# Editing a minibinder against a Lysinibacillus sphaericus S-layer homology protein

The target is the S-layer homology domain-containing protein of Lysinibacillus sphaericus.

Target sequence: MASAAGFSDVAGNDHEVAINALADAGIINGYADGSFKPNQTINRGQVVKLLGRYLEAQGQEIPADWNSKQRFNDLPVTAEEELVKYAALAKDAGVFNGSNGNLNASQTMQRQQMAVVLVRAIKE

Starting binder: QSDDFFDFAPLSDEDIKRYLRRASNLPGFKRVGQLFFDLFDKGGPNISDEELDEAFDKFIRSQ

Computed backbone of the complex, before any changes:
């Protein structure tokens, strides 16, 4: 996969320009077969935890009210501690706003959607 | 479509340009992008907390 200008499976994709630009910048890599696999998925809750850890490592603080203020309708503050903490951090940082008030931690997100998450993660 | 349901919008060309300018000014941003995208290779929808911890530990050590 020499600095290929395009992947075999992103032509016509809504995110084609973003995918190619991020790959050209070396921020994302495709696979050895020349594909990007834009519809490959990962558990959303794990993305939220990893994102929160990244934001914390960059100096952002876990909100003091993380265990007393519910931020998503489907995530009570009594749920899994790491998820509650990092969902709070990501929400307050504006990085991960959810869908219709829900985190949907057990649902998936697609590889092509990660670019939006990364933009939000670096906006300040 | 399904992108609307998950509250994610496609990136515009201007967002992409802004991305690239910010990435060039943020030490480690390329590496954090690689960390997030490499998780799709290893874990998919069932990545464990232990796999997440390991991936993050490796990321921190590479800084």

Every structure and change in binding described here is computed, not measured.

## Binder helices 3 and 4

Q: The binder's Leu52, in helix 4, rests against target Gln46, Lys49, Leu50 and Arg53. What does L52F do?

A: It gives a poorer predicted binder, so the starting design remains the incumbent, the one each new edit is made on. The mutant cannot be placed reliably on the target. A rigid ring may not fit the space that leucine fills.

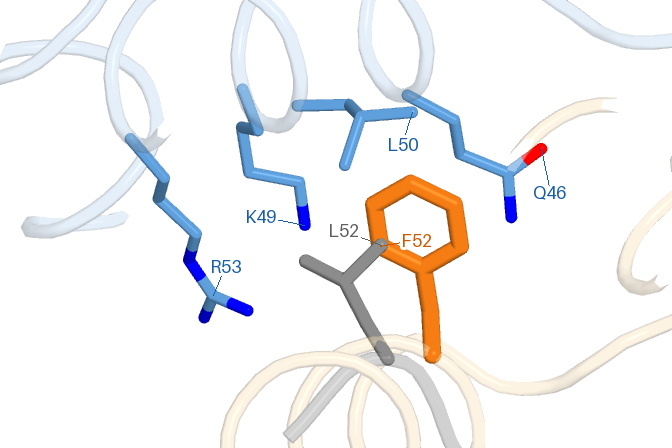
L52F, with the old side chain gray, the new one orange, and target Gln46, Lys49, Leu50 and Arg53 blue. Dashes in these pictures mark polar contacts in a single prediction; the text follows the consensus of the predictions, so the two can differ.

Q: Phe37, in binder helix 3, nestles among target Ile28, Phe36, Arg111, Met114 and Leu118. How does F37W fare?

A: This mutant is a poorer predicted binder and is dropped. Its binding arrangement is uncertain, but the largely hydrophobic pocket may be too tight for an indole.

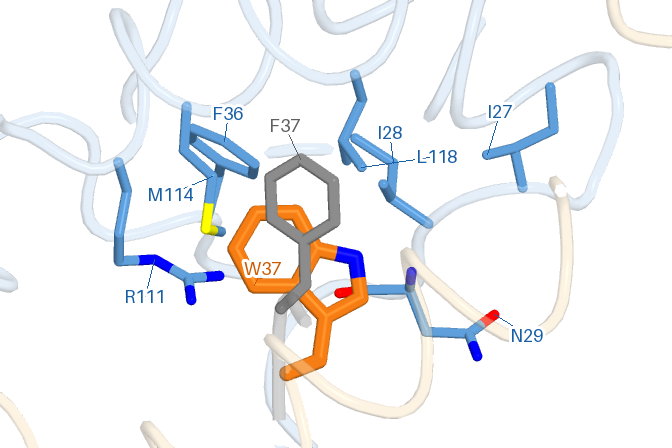
F37W with target Ile28, Phe36, Arg111, Met114 and Leu118.

Q: Asp53, in binder helix 4, forms a salt bridge with target Arg53 but lies near the like-charged Glu82. What follows from D53E?

A: A poorer predicted binder results, with no dependable pose. Since the charge is unchanged, glutamate's extra length is the likely problem.

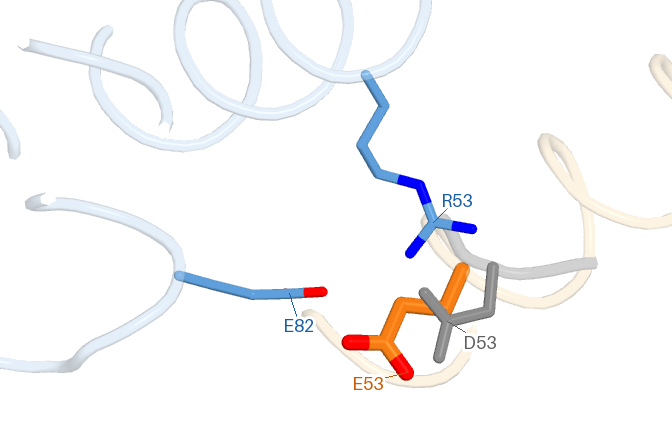
D53E with target Arg53 and Glu82.

## Helix 2, helix 3 and the following loop

Q: Tyr19, in binder helix 2, lies on the target's hydrophobic Leu22, Val119 and Ile122. What happens with Y19R?

A: The mutant is a better predicted binder and becomes the incumbent. Arg19 keeps target Val119 and Ile122, hydrogen-bonds to the backbone of Arg120 and Ile122, and forms a salt bridge with Glu124. Arginine plausibly suits this spot because its stem can pack while its tip reaches polar partners. The pose also shifts, rearranging helix 1's contacts, so the gain may not be wholly local.

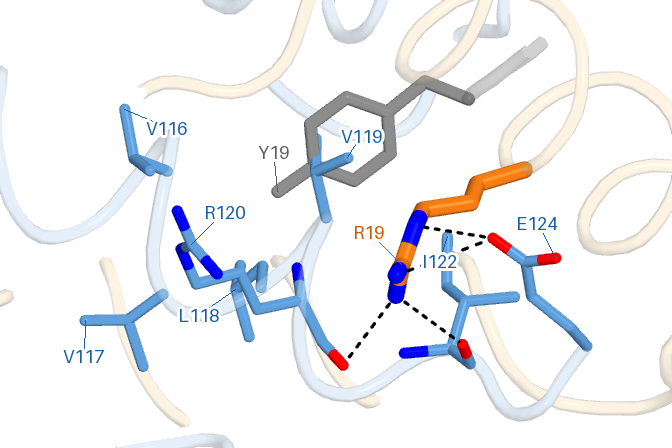
Y19R with target Val119, Arg120, Ile122 and Glu124.

Q: Phe40, in binder helix 3, is surrounded by target Gln40, Thr41, Ile42, Gln110, Arg111 and Met114. What about F40H?

A: It is a far poorer predicted binder than the incumbent, and no trustworthy pose emerges. The smaller, more polar ring probably cannot replace phenylalanine against target Ile42 and Met114.

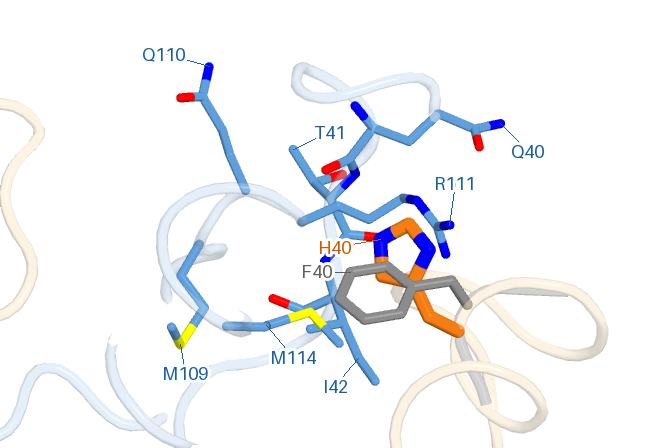
F40H with target Gln40, Ile42, Arg111 and Met114.

Q: Pro45, in the binder loop after helix 3, only grazes target Thr41, Ile42, Asn43 and Thr108. How does P45L compare?

A: It makes a poorer predicted binder. Leu45 does pack against target Ile42 and Thr108, but binder Leu39 loses target Ile42, and binder Ile47 its packing on target Gln46. Proline's stiffness may help position these neighbors.

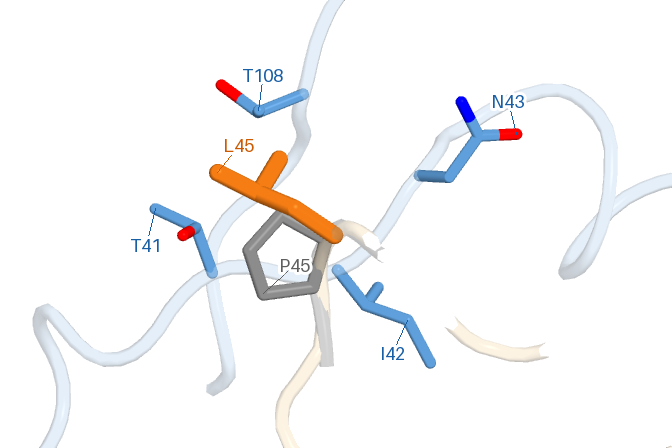
P45L with target Thr41, Ile42, Asn43 and Thr108.

## The binder's amino terminus

Q: Asp4, in binder helix 1, brushes target Gly98 and Ser99. What comes of D4S?

A: Predicted binding is about the same, and the incumbent stays. Serine makes the same faint contact, suggesting that the charge contributes little.

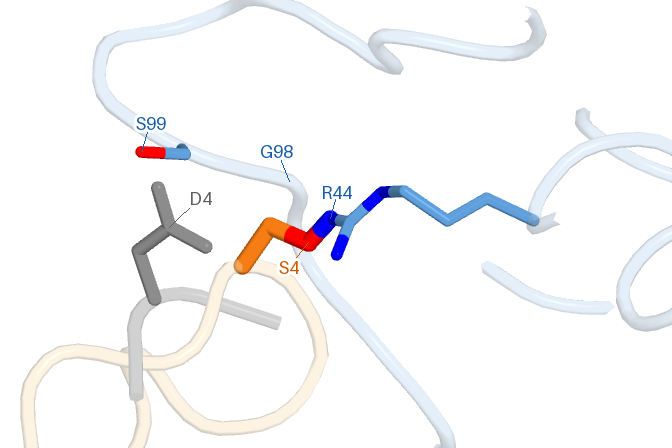
D4S with target Arg44, Gly98 and Ser99.

Q: The binder's Asp3, just before helix 1, hydrogen-bonds to target Gln113. What does D3T do?

A: The mutant is a comparable predicted binder and is not kept. Thr3 loses the bond and merely skims target Ser99. Such a bond may be worth little where water can replace it.

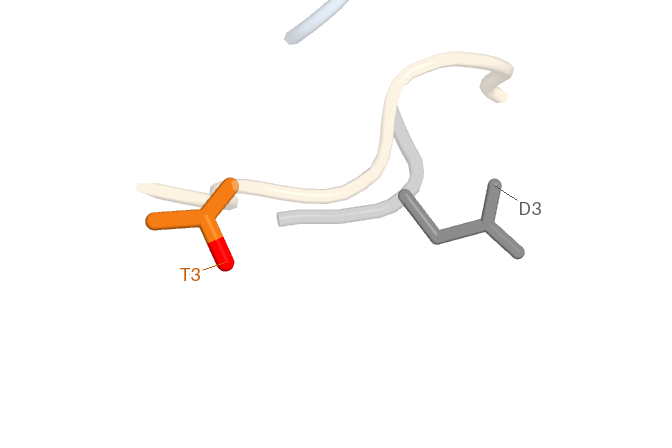
D3T, with the old binder laid onto the new pose and no target residue near enough to draw.

## The faces of helices 2, 3 and 4

Q: Phe56, in binder helix 4, leans on target Leu50 and Arg53. How does F56W fare?

A: It yields a better predicted binder, and the edit joins Y19R in the incumbent. Trp56 keeps those contacts and reaches target Tyr54 and Ala57, so the broader ring probably helps by covering more of this target helix. Binder Asp53 also no longer sits near target Glu82, which may ease repulsion.

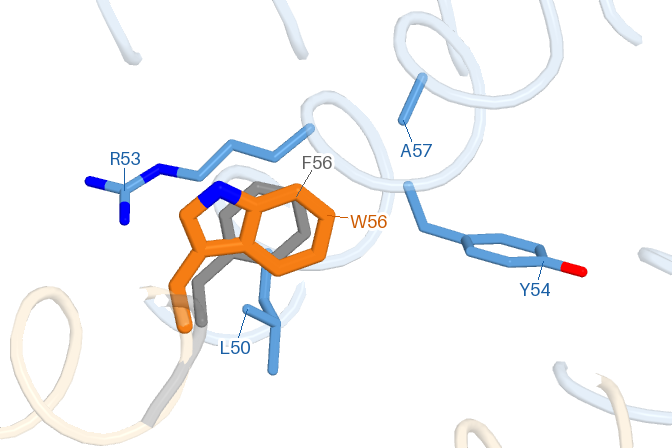
F56W with target Leu50, Arg53, Tyr54 and Ala57.

Q: The binder's Phe37 now touches target Leu22, Ile28, Phe36, Arg111, Met114, Ala115 and Leu118, and its backbone hydrogen-bonds to Arg111. What follows from F37L?

A: The result is a poorer predicted binder. Leu37 retains only target Ile28. Taken with F37W, this suggests a pocket matched to phenylalanine, which leucine underfills and tryptophan crowds.

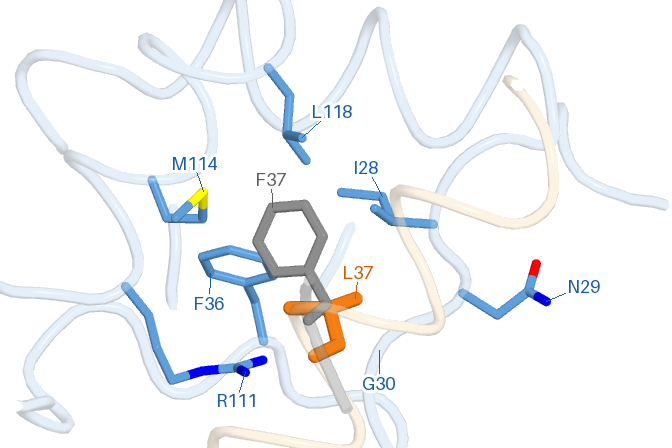
F37L with target Ile28, Phe36, Arg111, Met114 and Leu118.

Q: Arg22, in binder helix 2, hydrogen-bonds to the backbone of target Lys123 and lies against Glu124. What happens with R22A?

A: Predicted binding is essentially unchanged, and the incumbent keeps arginine. Ala22 has no lasting contact with the target, so these interactions appear dispensable.

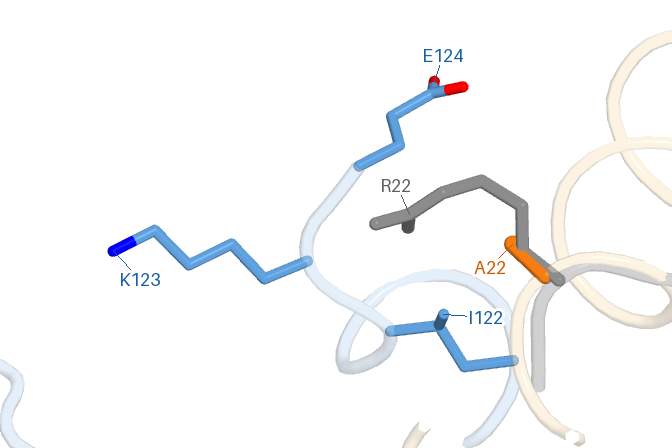
R22A with target Ile122, Lys123 and Glu124.

Q: Asp41, in binder helix 3, rests on target Tyr31 and hydrogen-bonds to it and to Gln40. What about D41H?

A: This is a poorer predicted binder. His41 still touches target Tyr31, but the hydrogen bonds vanish, and binder Leu39 loses target Ile42 and Leu50. Despite new contacts elsewhere, the carboxylate seems the better partner for these polar side chains.

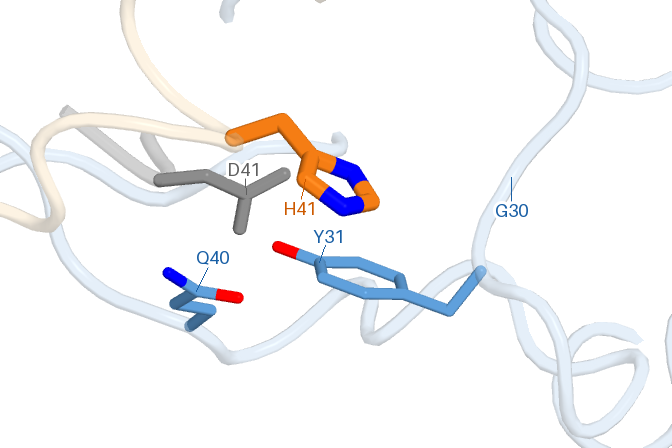
D41H with target Gly30, Tyr31 and Gln40.

## From helix 1 into helix 2

Q: Leu11, in the binder loop between helices 1 and 2, sits against target Val119 and Arg120. What does L11G do?

A: The mutant is a better predicted binder and takes over as incumbent. Gly11 makes no steady contact itself, but helix 1 rearranges. The backbones of binder Asp7 and Phe8 gain hydrogen bonds to target Arg120 and His15, respectively, and Phe8 meets target Gln113, while binder Phe5 and Phe6 lose contacts. Glycine's flexibility may let the helix settle more favorably.

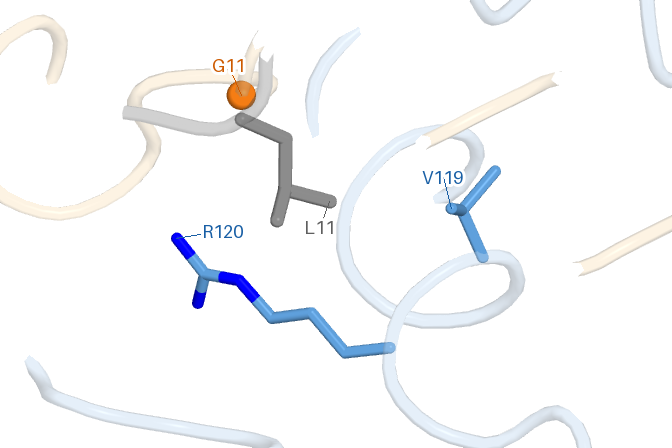
L11G with target Val119 and Arg120.

Q: Besides that backbone bond, Phe8 in binder helix 1 contacts target Arg44, Phe96, Met109, Gln113 and Val117. How does F8G compare?

A: It is a poorer predicted binder. Gly8 only grazes target Arg120, and binder Asp7 and Pro10 lose packing too. The ring probably anchors helix 1, which glycine may also destabilize.

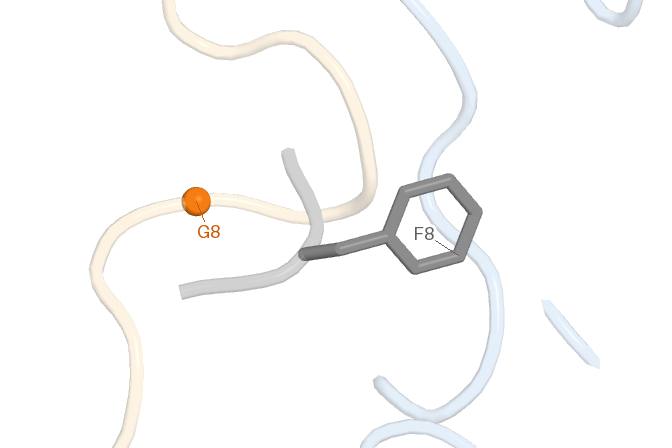
F8G, with the old binder overlaid on the new pose and no target residue close enough to show.

Q: Leu20, in binder helix 2, touches target Ala21 and Ile122. What comes of L20F?

A: It produces a poorer predicted binder, even though Phe20 adds target Leu22, Ile27 and Val119. Among other shifts, binder Phe8 loses target Phe96 and its bond to His15. The added bulk may gain local packing at the expense of helix 1's fit.

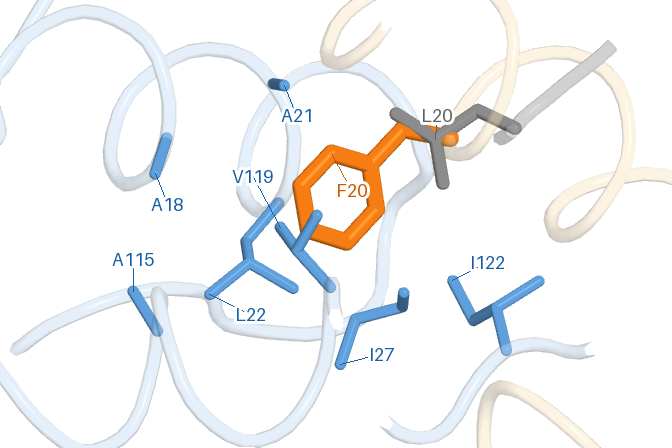
L20F with target Ala21, Leu22, Ile27, Val119 and Ile122.

## Along target Asn43 to Leu50

Q: Gly44, in the binder loop after helix 3, shares a backbone-to-backbone hydrogen bond with target Asn43. What happens with G44Y?

A: A far poorer predicted binder results. Tyr44 loses the bond and scarcely reaches target Thr41 and Ile42, while distant contacts with target His15 and Tyr54 also go. The loop may need a backbone shape that glycine adopts more easily.

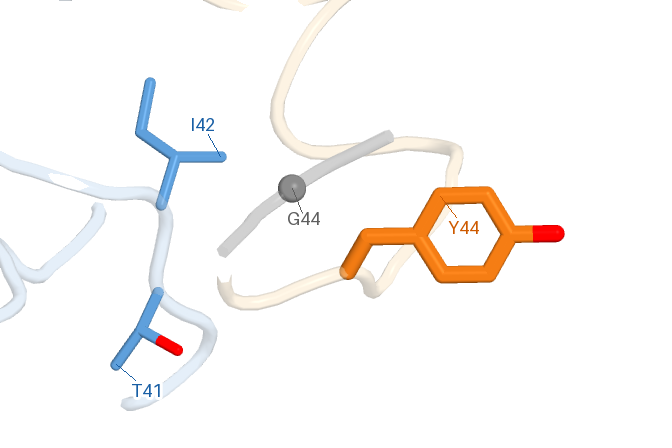
G44Y with target Thr41 and Ile42.

Q: In the present incumbent, Asp4 of helix 1 forms a salt bridge with target Arg44. What does D4S do in this setting?

A: It gives a similar predicted binder and is not adopted. Ser4 has no steady target contact, and binder Phe8 loses its bond to target His15, so neither that bond nor the salt bridge seems essential.

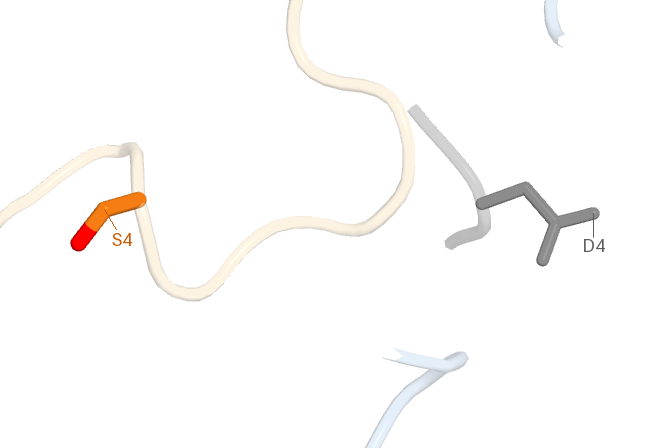
D4S, with the old binder superposed on the new pose and no target residue within drawing range.

Q: Leu52, in binder helix 4, now lies against target Gln46, Lys49 and Leu50. How does L52H fare?

A: The mutant is a far poorer predicted binder, with no reliable placement on the target. Together with L52F, this suggests that rings fit badly here, and polarity may add a further cost.

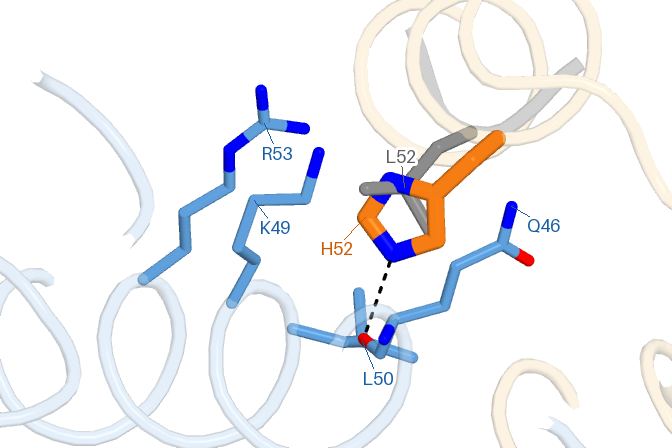
L52H with target Gln46, Lys49, Leu50 and Arg53.

## The whole interface

The best design overall carries L11G+Y19R+F56W and is a far better predicted binder than the start, with a confidently modelled interface.

Final binder: QSDDFFDFAPGSDEDIKRRLRRASNLPGFKRVGQLFFDLFDKGGPNISDEELDEAWDKFIRSQ

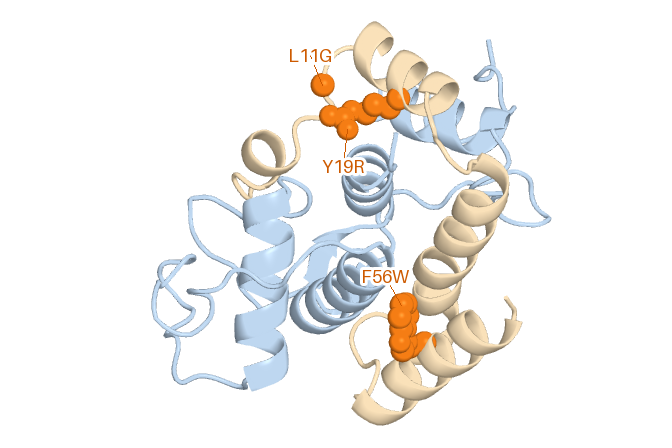
The final complex, with the target pale blue, the binder pale orange and side chains that differ from the start as orange spheres.

The predictions favor hydrophobic anchors of well-matched size. On the binder, these are Phe37 in the pocket around target Ile28 and Leu118, Phe40 against target Ile42 and Met114, Phe8 by target Phe96 and Met109, and Leu52 on target Leu50. Binder position 56 has room for tryptophan, which reaches target Tyr54 and Ala57.

Among polar binder residues, they favor Asp41 beside target Tyr31, Asp53 opposite target Arg53, and Arg19, although in the final model that arginine retains only its packing on target Val119. In the binder's loops they favor Gly11, Gly44 and Pro45, probably for backbone shape, while Asp3, Asp4 and Arg22 tolerate the replacements tried.

The predictions disfavor shrinking the anchors or swapping in histidine, enlarging binder positions 20, 37 or 52, and adding bulk to the loop after helix 3. An edit that gains contacts locally can still lower predicted binding, so each is best judged across the whole interface.